# Designing a nanobody against an indolethylamine N-methyltransferase-like protein

The target is an indolethylamine N-methyltransferase-like protein from the spadefoot toad family, Pelobatidae. Its binding site combines helices with neighbouring loops, offering hydrophobic side chains among polar and charged ones. The binder is a nanobody of 122 residues.

Target sequence: MSSTDLKYYHEHHFESKQFLDAYCSPKADECLLKDVVENPMNCLQKELITGHIHGDMLIDISIGPNICHLMPICKFFKEITVLKFNDLCITELKKWLNSHEEAYDWSHASNLMLDLEEKSGGKQAIEELLKSKIKRVLKCDLSKDSLTDPIVLPKADCIISAWAMETINKDKNDYIINFRKISSLLKPGGRLILFGSFNVSYYIVAGHKYGAVTYDEEFLRKVLKDEEYLTEVFQVKDRETPTDYVDYEKTVFVIALKQREG

Starting nanobody: QVQLQESGGGLVQPGGSLTLSCAASGYTSEALVAGWFRQAPGKENEGVAAIIVDFGFATYADSVKGRFTISRDNAKDTVYLRMNSLKPEDTAIYYCASLRRDSSDPRPSLYWGQGTQVTVSS

Residues are numbered sequentially along each chain, not by an antibody scheme. All structures and binding effects here are computed, and only experiments could confirm them.

At the start, the binder's CDR1 and CDR2 loops cover the target's helical residues I49, K75 and F76, while CDR3 reaches toward the target's loop residues G51, H54 and D56. Every change is made in the binder. Each mutant is built on, and compared with, the best design so far, which we call the working design.

## L32F and R101K

Problem: Is the L32F/R101K mutant predicted to bind more tightly or more loosely than the starting design?

Solution: Far more loosely, with no reliable binding position. In CDR1, L32 rests against the target's K75 and F76, and in CDR3, R101 hydrogen-bonds to the target backbone at G55, K75 and F76. Phenylalanine may crowd the first spot, and lysine lacks arginine's broad fan of hydrogen-bond donors. Either could be responsible, and neither is kept.

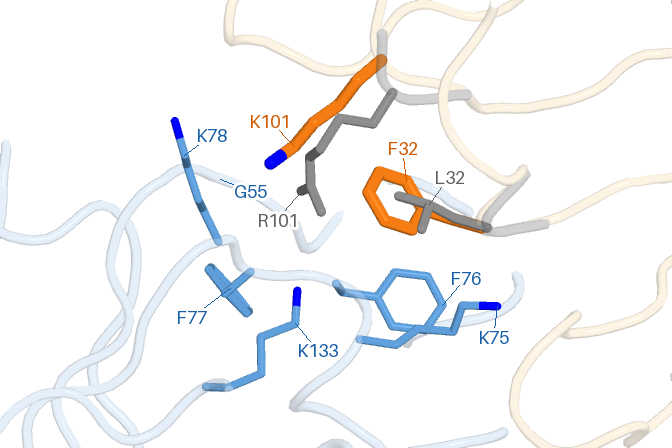
L32F and R101K overlaid on the earlier pose near target K75, F76 and K133, with old side chains gray, new ones orange and target residues blue. Each close-up shows one of several predicted models, with close polar atoms joined by dashes; only those that persist from model to model count as bonds in the text.

## D54N and F57V

Problem: Is the D54N/F57V mutant a stronger binder in the model?

Solution: No, it is predicted to be much weaker, and its placement becomes uncertain. Both positions lie in CDR2, where D54 forms a salt bridge with the target's K75 and F57 lies across the target's Q45, K46 and I49. Asparagine gives up the charge and valine much of the surface. Both losses are plausible causes, and we discard the pair.

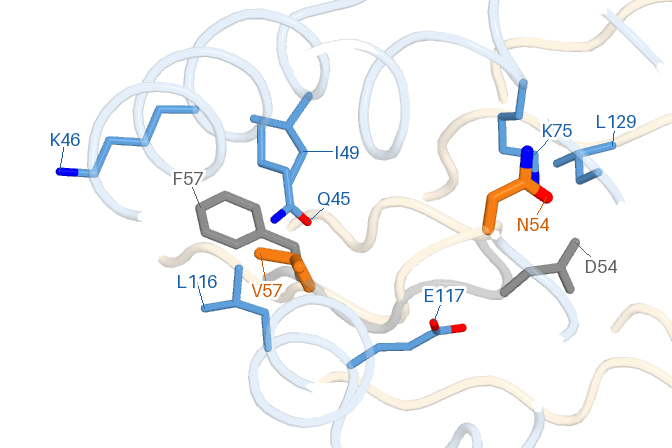
D54N and F57V overlaid on the earlier pose, with target Q45, K46, I49 and K75.

## I52L and D105S

Problem: Do I52L and D105S weaken predicted binding?

Solution: Yes, severely, and no dependable complex emerges. I52 in CDR2 nestles among the target's Q45, I49 and F76, while D105 in CDR3 has no lasting contact. Leucine branches differently from isoleucine and may fit less well, but the serine could also matter. Neither change stays.

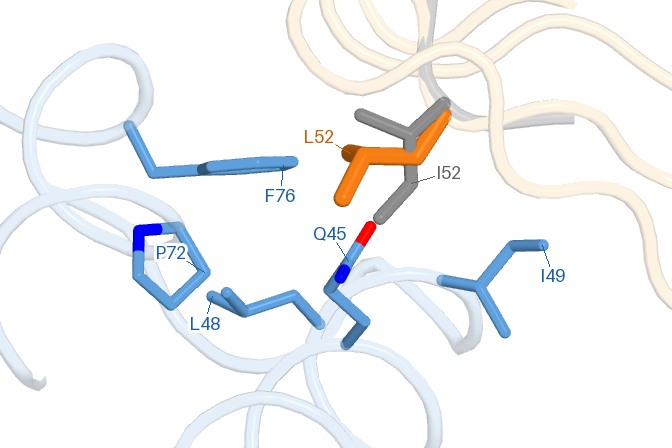
I52L overlaid on the earlier pose, with target Q45, I49 and F76.

## D105R

Problem: What does the model predict for complex formation with D105R alone?

Solution: It is strongly disfavoured, and the nanobody finds no settled position. Since D105 does not consistently touch the target, the contacts offer no explanation. Reversing its charge might disturb the shape of CDR3. We keep the aspartate.

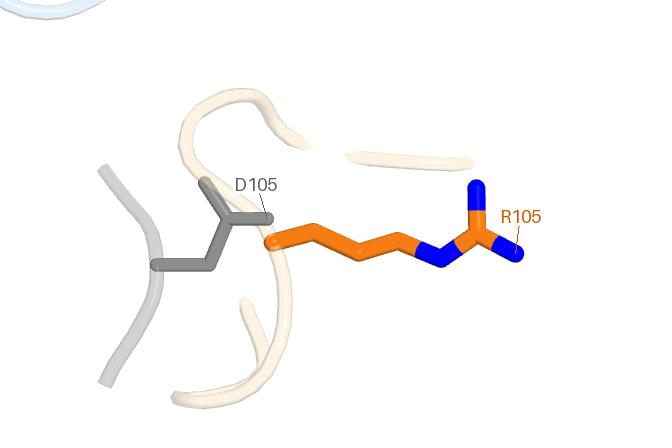
D105R overlaid on the earlier pose, with no target residue near enough to draw.

## F57Y and P106G

Problem: Do F57Y and P106G compromise predicted recognition of the target?

Solution: No, recognition is expected to improve. Tyrosine at 57 preserves the ring's packing against the target's Q45, K46 and I49, and adds a hydroxyl that may suit this partly polar surface. In CDR3, glycine gives up the contact of P106 with the target's D56 but allows more backbone freedom. The binder's F55 also gains contact with the target's P72.

We cannot divide the credit between the two changes. Both enter the working design.

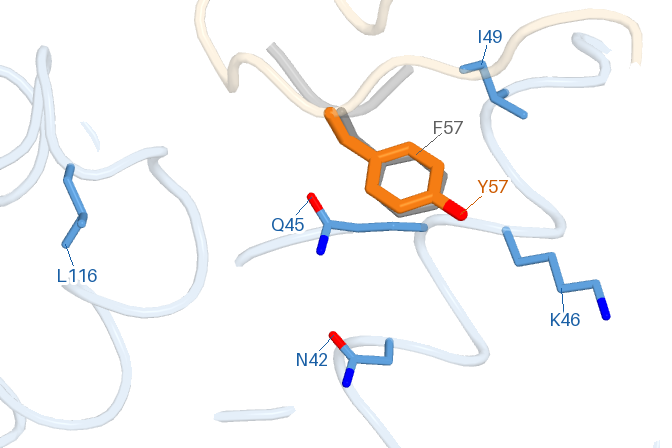
F57Y beside target Q45, K46 and I49.

## L32I and F55L

Problem: Should the L32I/F55L mutant bind more tightly or more loosely than the new working design?

Solution: The prediction is much looser binding, without a trustworthy pose. F55 in CDR2 spans the target's P72, K75, M113 and I126, a patch that the smaller leucine may not fill. Isoleucine at 32 also alters the shape presented to the target's K75 and F76, so the cause remains open. We keep neither.

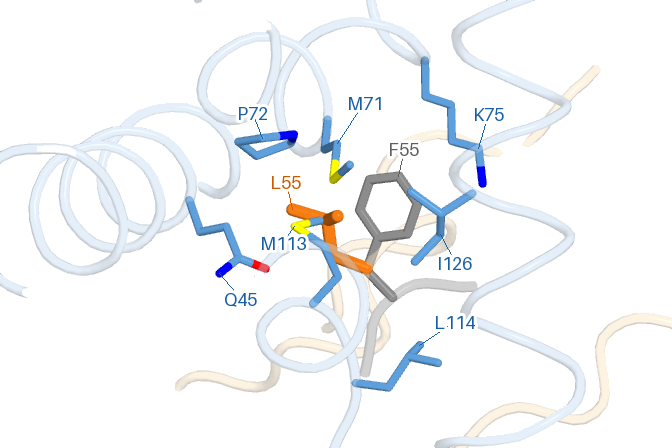
F55L overlaid on the earlier pose, with target P72, K75, M113 and I126.

## I52S and Y57M

Problem: Is the I52S/Y57M mutant expected to be a stronger binder?

Solution: No, it is predicted to be far weaker, with no convincing fit. The binder's I52 and Y57 both press on the target's Q45 and I49. Serine is small and polar, and methionine replaces a flat ring with a flexible chain, so together they probably leave this helix poorly covered. The working design stands.

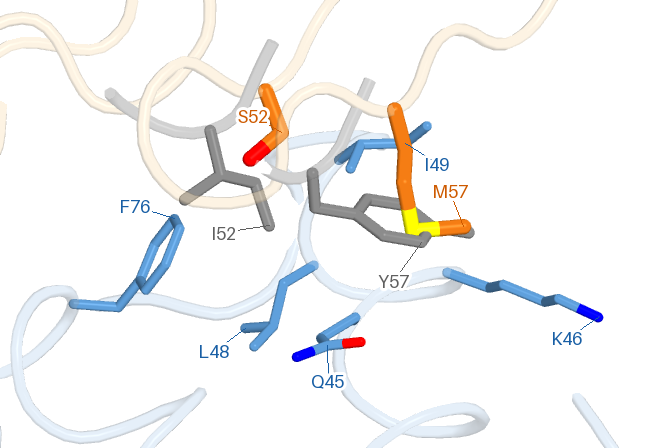
I52S and Y57M near target Q45, K46, I49 and F76.

## I52R

Problem: Does I52R weaken binding in the model?

Solution: Yes, predicted binding drops sharply and the pose becomes unreliable. Arginine brings a long, charged side chain to where isoleucine meets the target's hydrophobic I49 and F76. This single change, alongside the leucine and serine mutants, suggests a site particular about shape as well as polarity. Isoleucine stays.

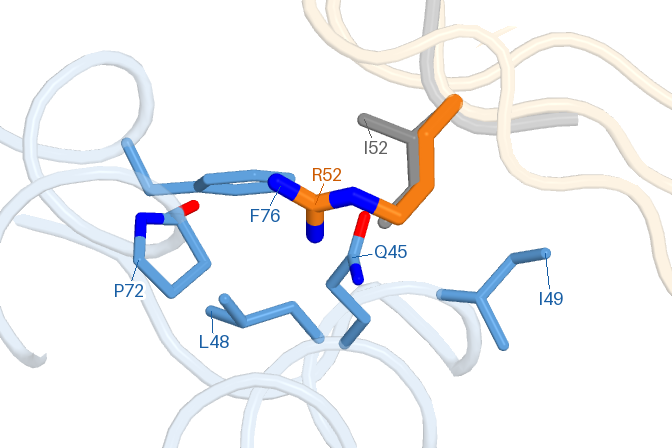
I52R overlaid on the earlier pose, with target Q45, I49 and F76.

## L99P

Problem: How is L99P predicted to affect complex formation?

Solution: The complex is heavily disfavoured, and the model cannot place the binder with confidence. L99, early in CDR3, leans on the target's G51 and H54. Proline has less reach, lacks a backbone NH and restricts the chain, so it may spoil both the packing and the loop's shape. We leave it out.

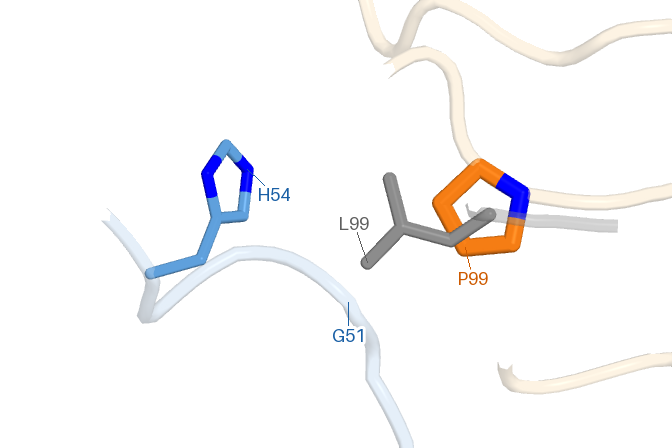
L99P overlaid on the earlier pose, with target G51 and H54.

## A58K

Problem: Does A58K compromise recognition in the prediction?

Solution: No, predicted recognition improves. A58 in CDR2 only grazes the target's I49, whereas lysine reaches the acidic D115 and E118 and forms salt bridges with both. A backbone hydrogen bond also appears between the binder's G56 and the target's M113. The gain probably comes from giving an underused position the length and charge to match its surroundings. A58K joins the working design.

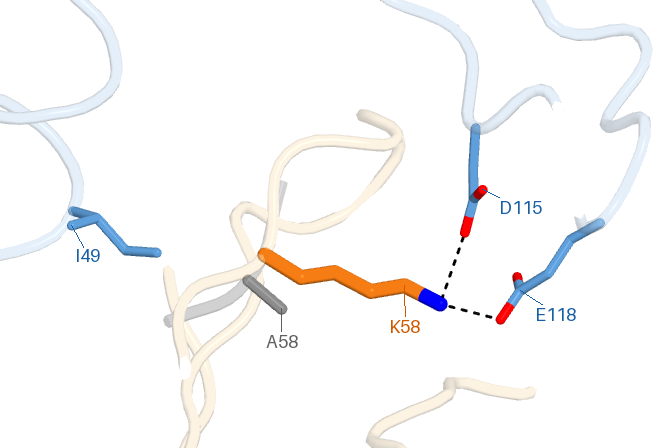
A58K with target I49, D115 and E118.

## V33S

Problem: Is the V33S mutant computed to bind more tightly or more loosely than the working design?

Solution: Far more loosely, and no clear binding mode survives. V33 in CDR1 sits against the target's I49 and F76, the same hydrophobic pair that the binder's I52 touches. Serine offers less surface and a hydroxyl that those side chains cannot hydrogen-bond to, which likely explains the loss. Valine remains.

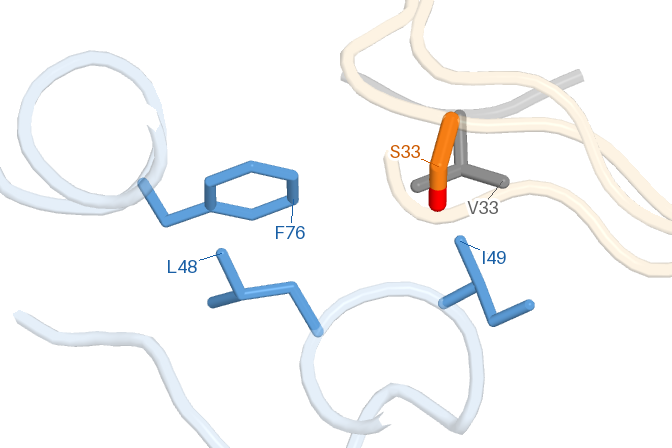
V33S beside target L48, I49 and F76.

## F55Y

Problem: Is the F55Y mutant a stronger predicted binder?

Solution: No, it is expected to bind about as well. Tyrosine keeps the ring against the target's P72, K75 and M113 and adds hydrogen bonds to the backbone of M71 and P72. However, its contact with the target's I126 goes, as does the salt bridge from the binder's K58 to the target's E118. Gains and losses may cancel, and the working design is unchanged.

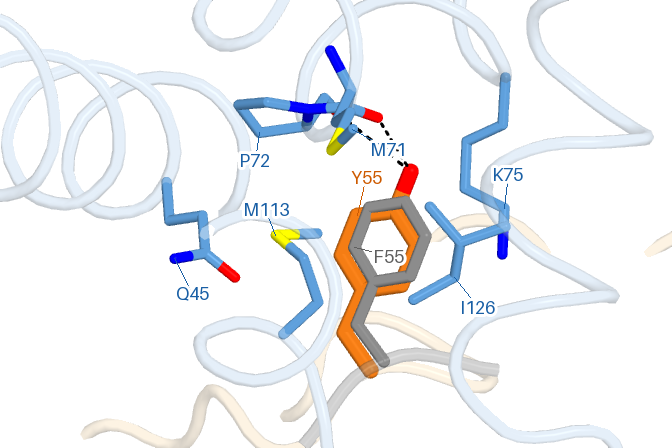
F55Y among target M71, P72, K75, M113 and I126.

## I51M and F55Y

Problem: Do I51M and F55Y together weaken predicted binding?

Solution: No, they are predicted to strengthen it. Y55 again hydrogen-bonds to the target backbone at M71 and P72, and now retains all the packing of F55, including I126. Position 51 in CDR2 only brushes the target's I49, whether it is isoleucine or methionine.

Because F55Y alone makes little difference, methionine seems to supply the advantage, at least alongside tyrosine. Its own contacts do not show how, though it may help seat the loop. Both changes are carried forward.

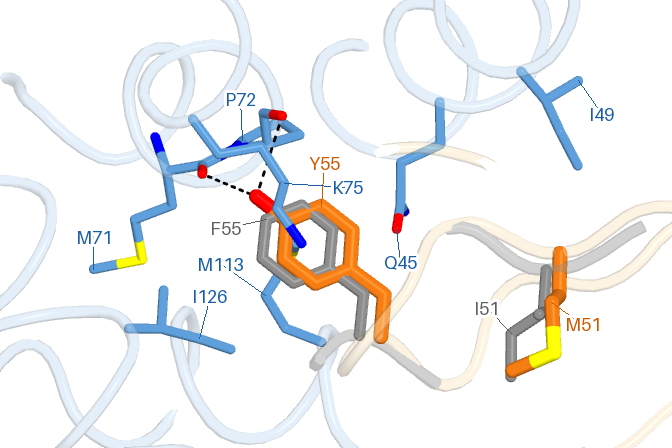
I51M and F55Y with target I49, M71, P72, M113 and I126.

## A31S and D105R

Problem: What effect are A31S and D105R expected to have on complex formation?

Solution: They are predicted to disfavour it strongly, leaving the pose in doubt. A31 in CDR1 is only just in touch with the target's K75, and D105 now skims the target's D56 and K78. Such faint contacts explain little, although the earlier D105R result casts suspicion on arginine. We drop both changes.

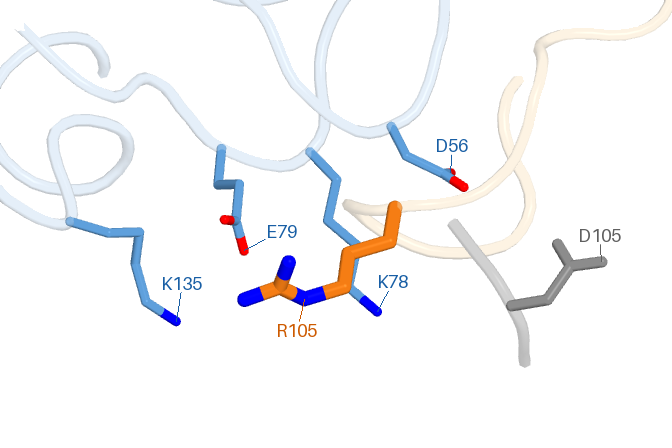
D105R overlaid on the earlier pose, with target D56, K78, E79 and K135.

## D105R without A31S

Problem: Does D105R alone compromise predicted recognition in the current working design?

Solution: Yes, badly, and again there is no credible pose. Arginine is therefore enough to cause a large loss, and the effect of A31S stays unknown. Repulsion from the target's K78 or a reshaped CDR3 might contribute, but the contacts do not settle it. D105 is retained.

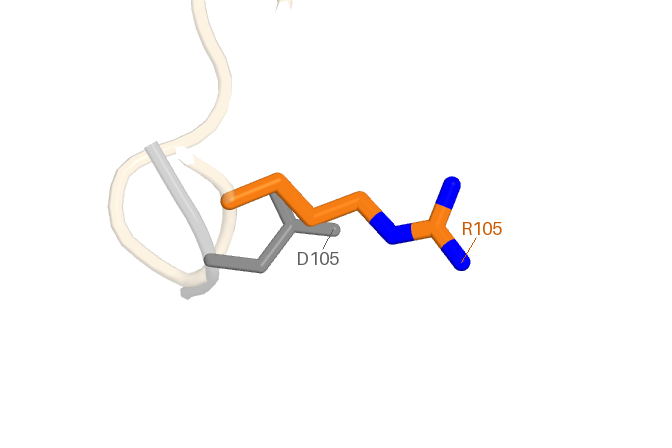
D105R overlaid on the earlier pose, with no target residue within drawing range.

## L32I and R101K

Problem: Does the model have the L32I/R101K mutant binding more tightly or more loosely than the working design?

Solution: More loosely, though it still finds a pose. I32 touches the target's K75 and F76 just as leucine does. K101 loses arginine's hydrogen bond to the backbone of the target's K75, yet stays near the like-charged K133. That points toward R101K, without isolating it. Neither change is adopted.

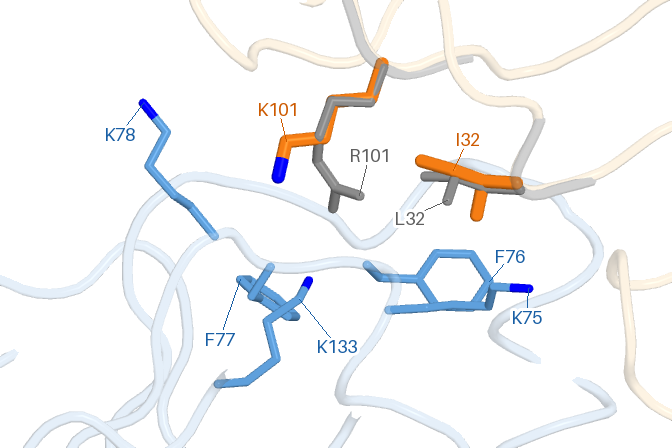
L32I and R101K near target K75, F76 and K133.

## The final design

The best design overall carries I51M, F55Y, F57Y, A58K and P106G. It is predicted to bind far better than the starting nanobody, with a confidently modelled interface.

Final nanobody: QVQLQESGGGLVQPGGSLTLSCAASGYTSEALVAGWFRQAPGKENEGVAAMIVDYGYKTYADSVKGRFTISRDNAKDTVYLRMNSLKPEDTAIYYCASLRRDSSDGRPSLYWGQGTQVTVSS

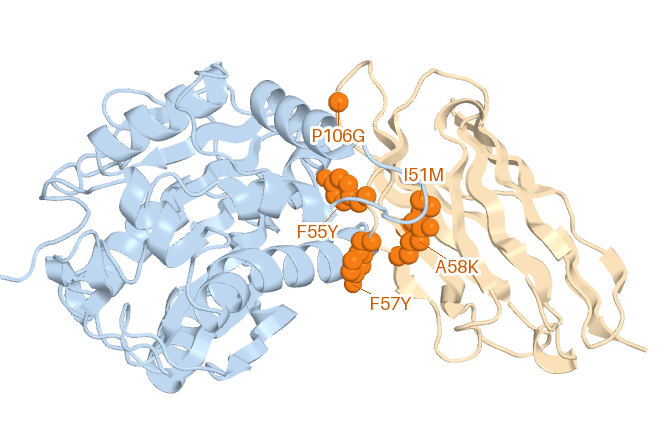
The final complex, with the target pale blue, the binder pale orange and the side chains that differ from the start as orange spheres.

## What this target wants from a binder

The predictions favour close hydrophobic cover of the target's I49 and F76, supplied chiefly by the binder's V33 and I52, with L32 and L99 alongside. They favour aromatic rings at binder positions 55 and 57, one against the target's P72, K75, M113 and I126, the other against Q45, K46 and I49. Tyrosine serves at both, with its benefit seen alongside M51 and G106 respectively.

Around this core, the models favour lysine at binder position 58, paired with the target's D115, and arginine at 101, bonded to the target backbone at K75. The binder's R107, never varied, also forms a salt bridge with the target's D56 in the final model.

The clearest things to avoid, by these predictions, are serine at 33, arginine at 52, proline at 99 and arginine at 105, despite that position's scant contact. Removing either aromatic ring, neutralising D54, replacing L32 or shortening R101 to lysine also looks risky, though each appears only alongside another change.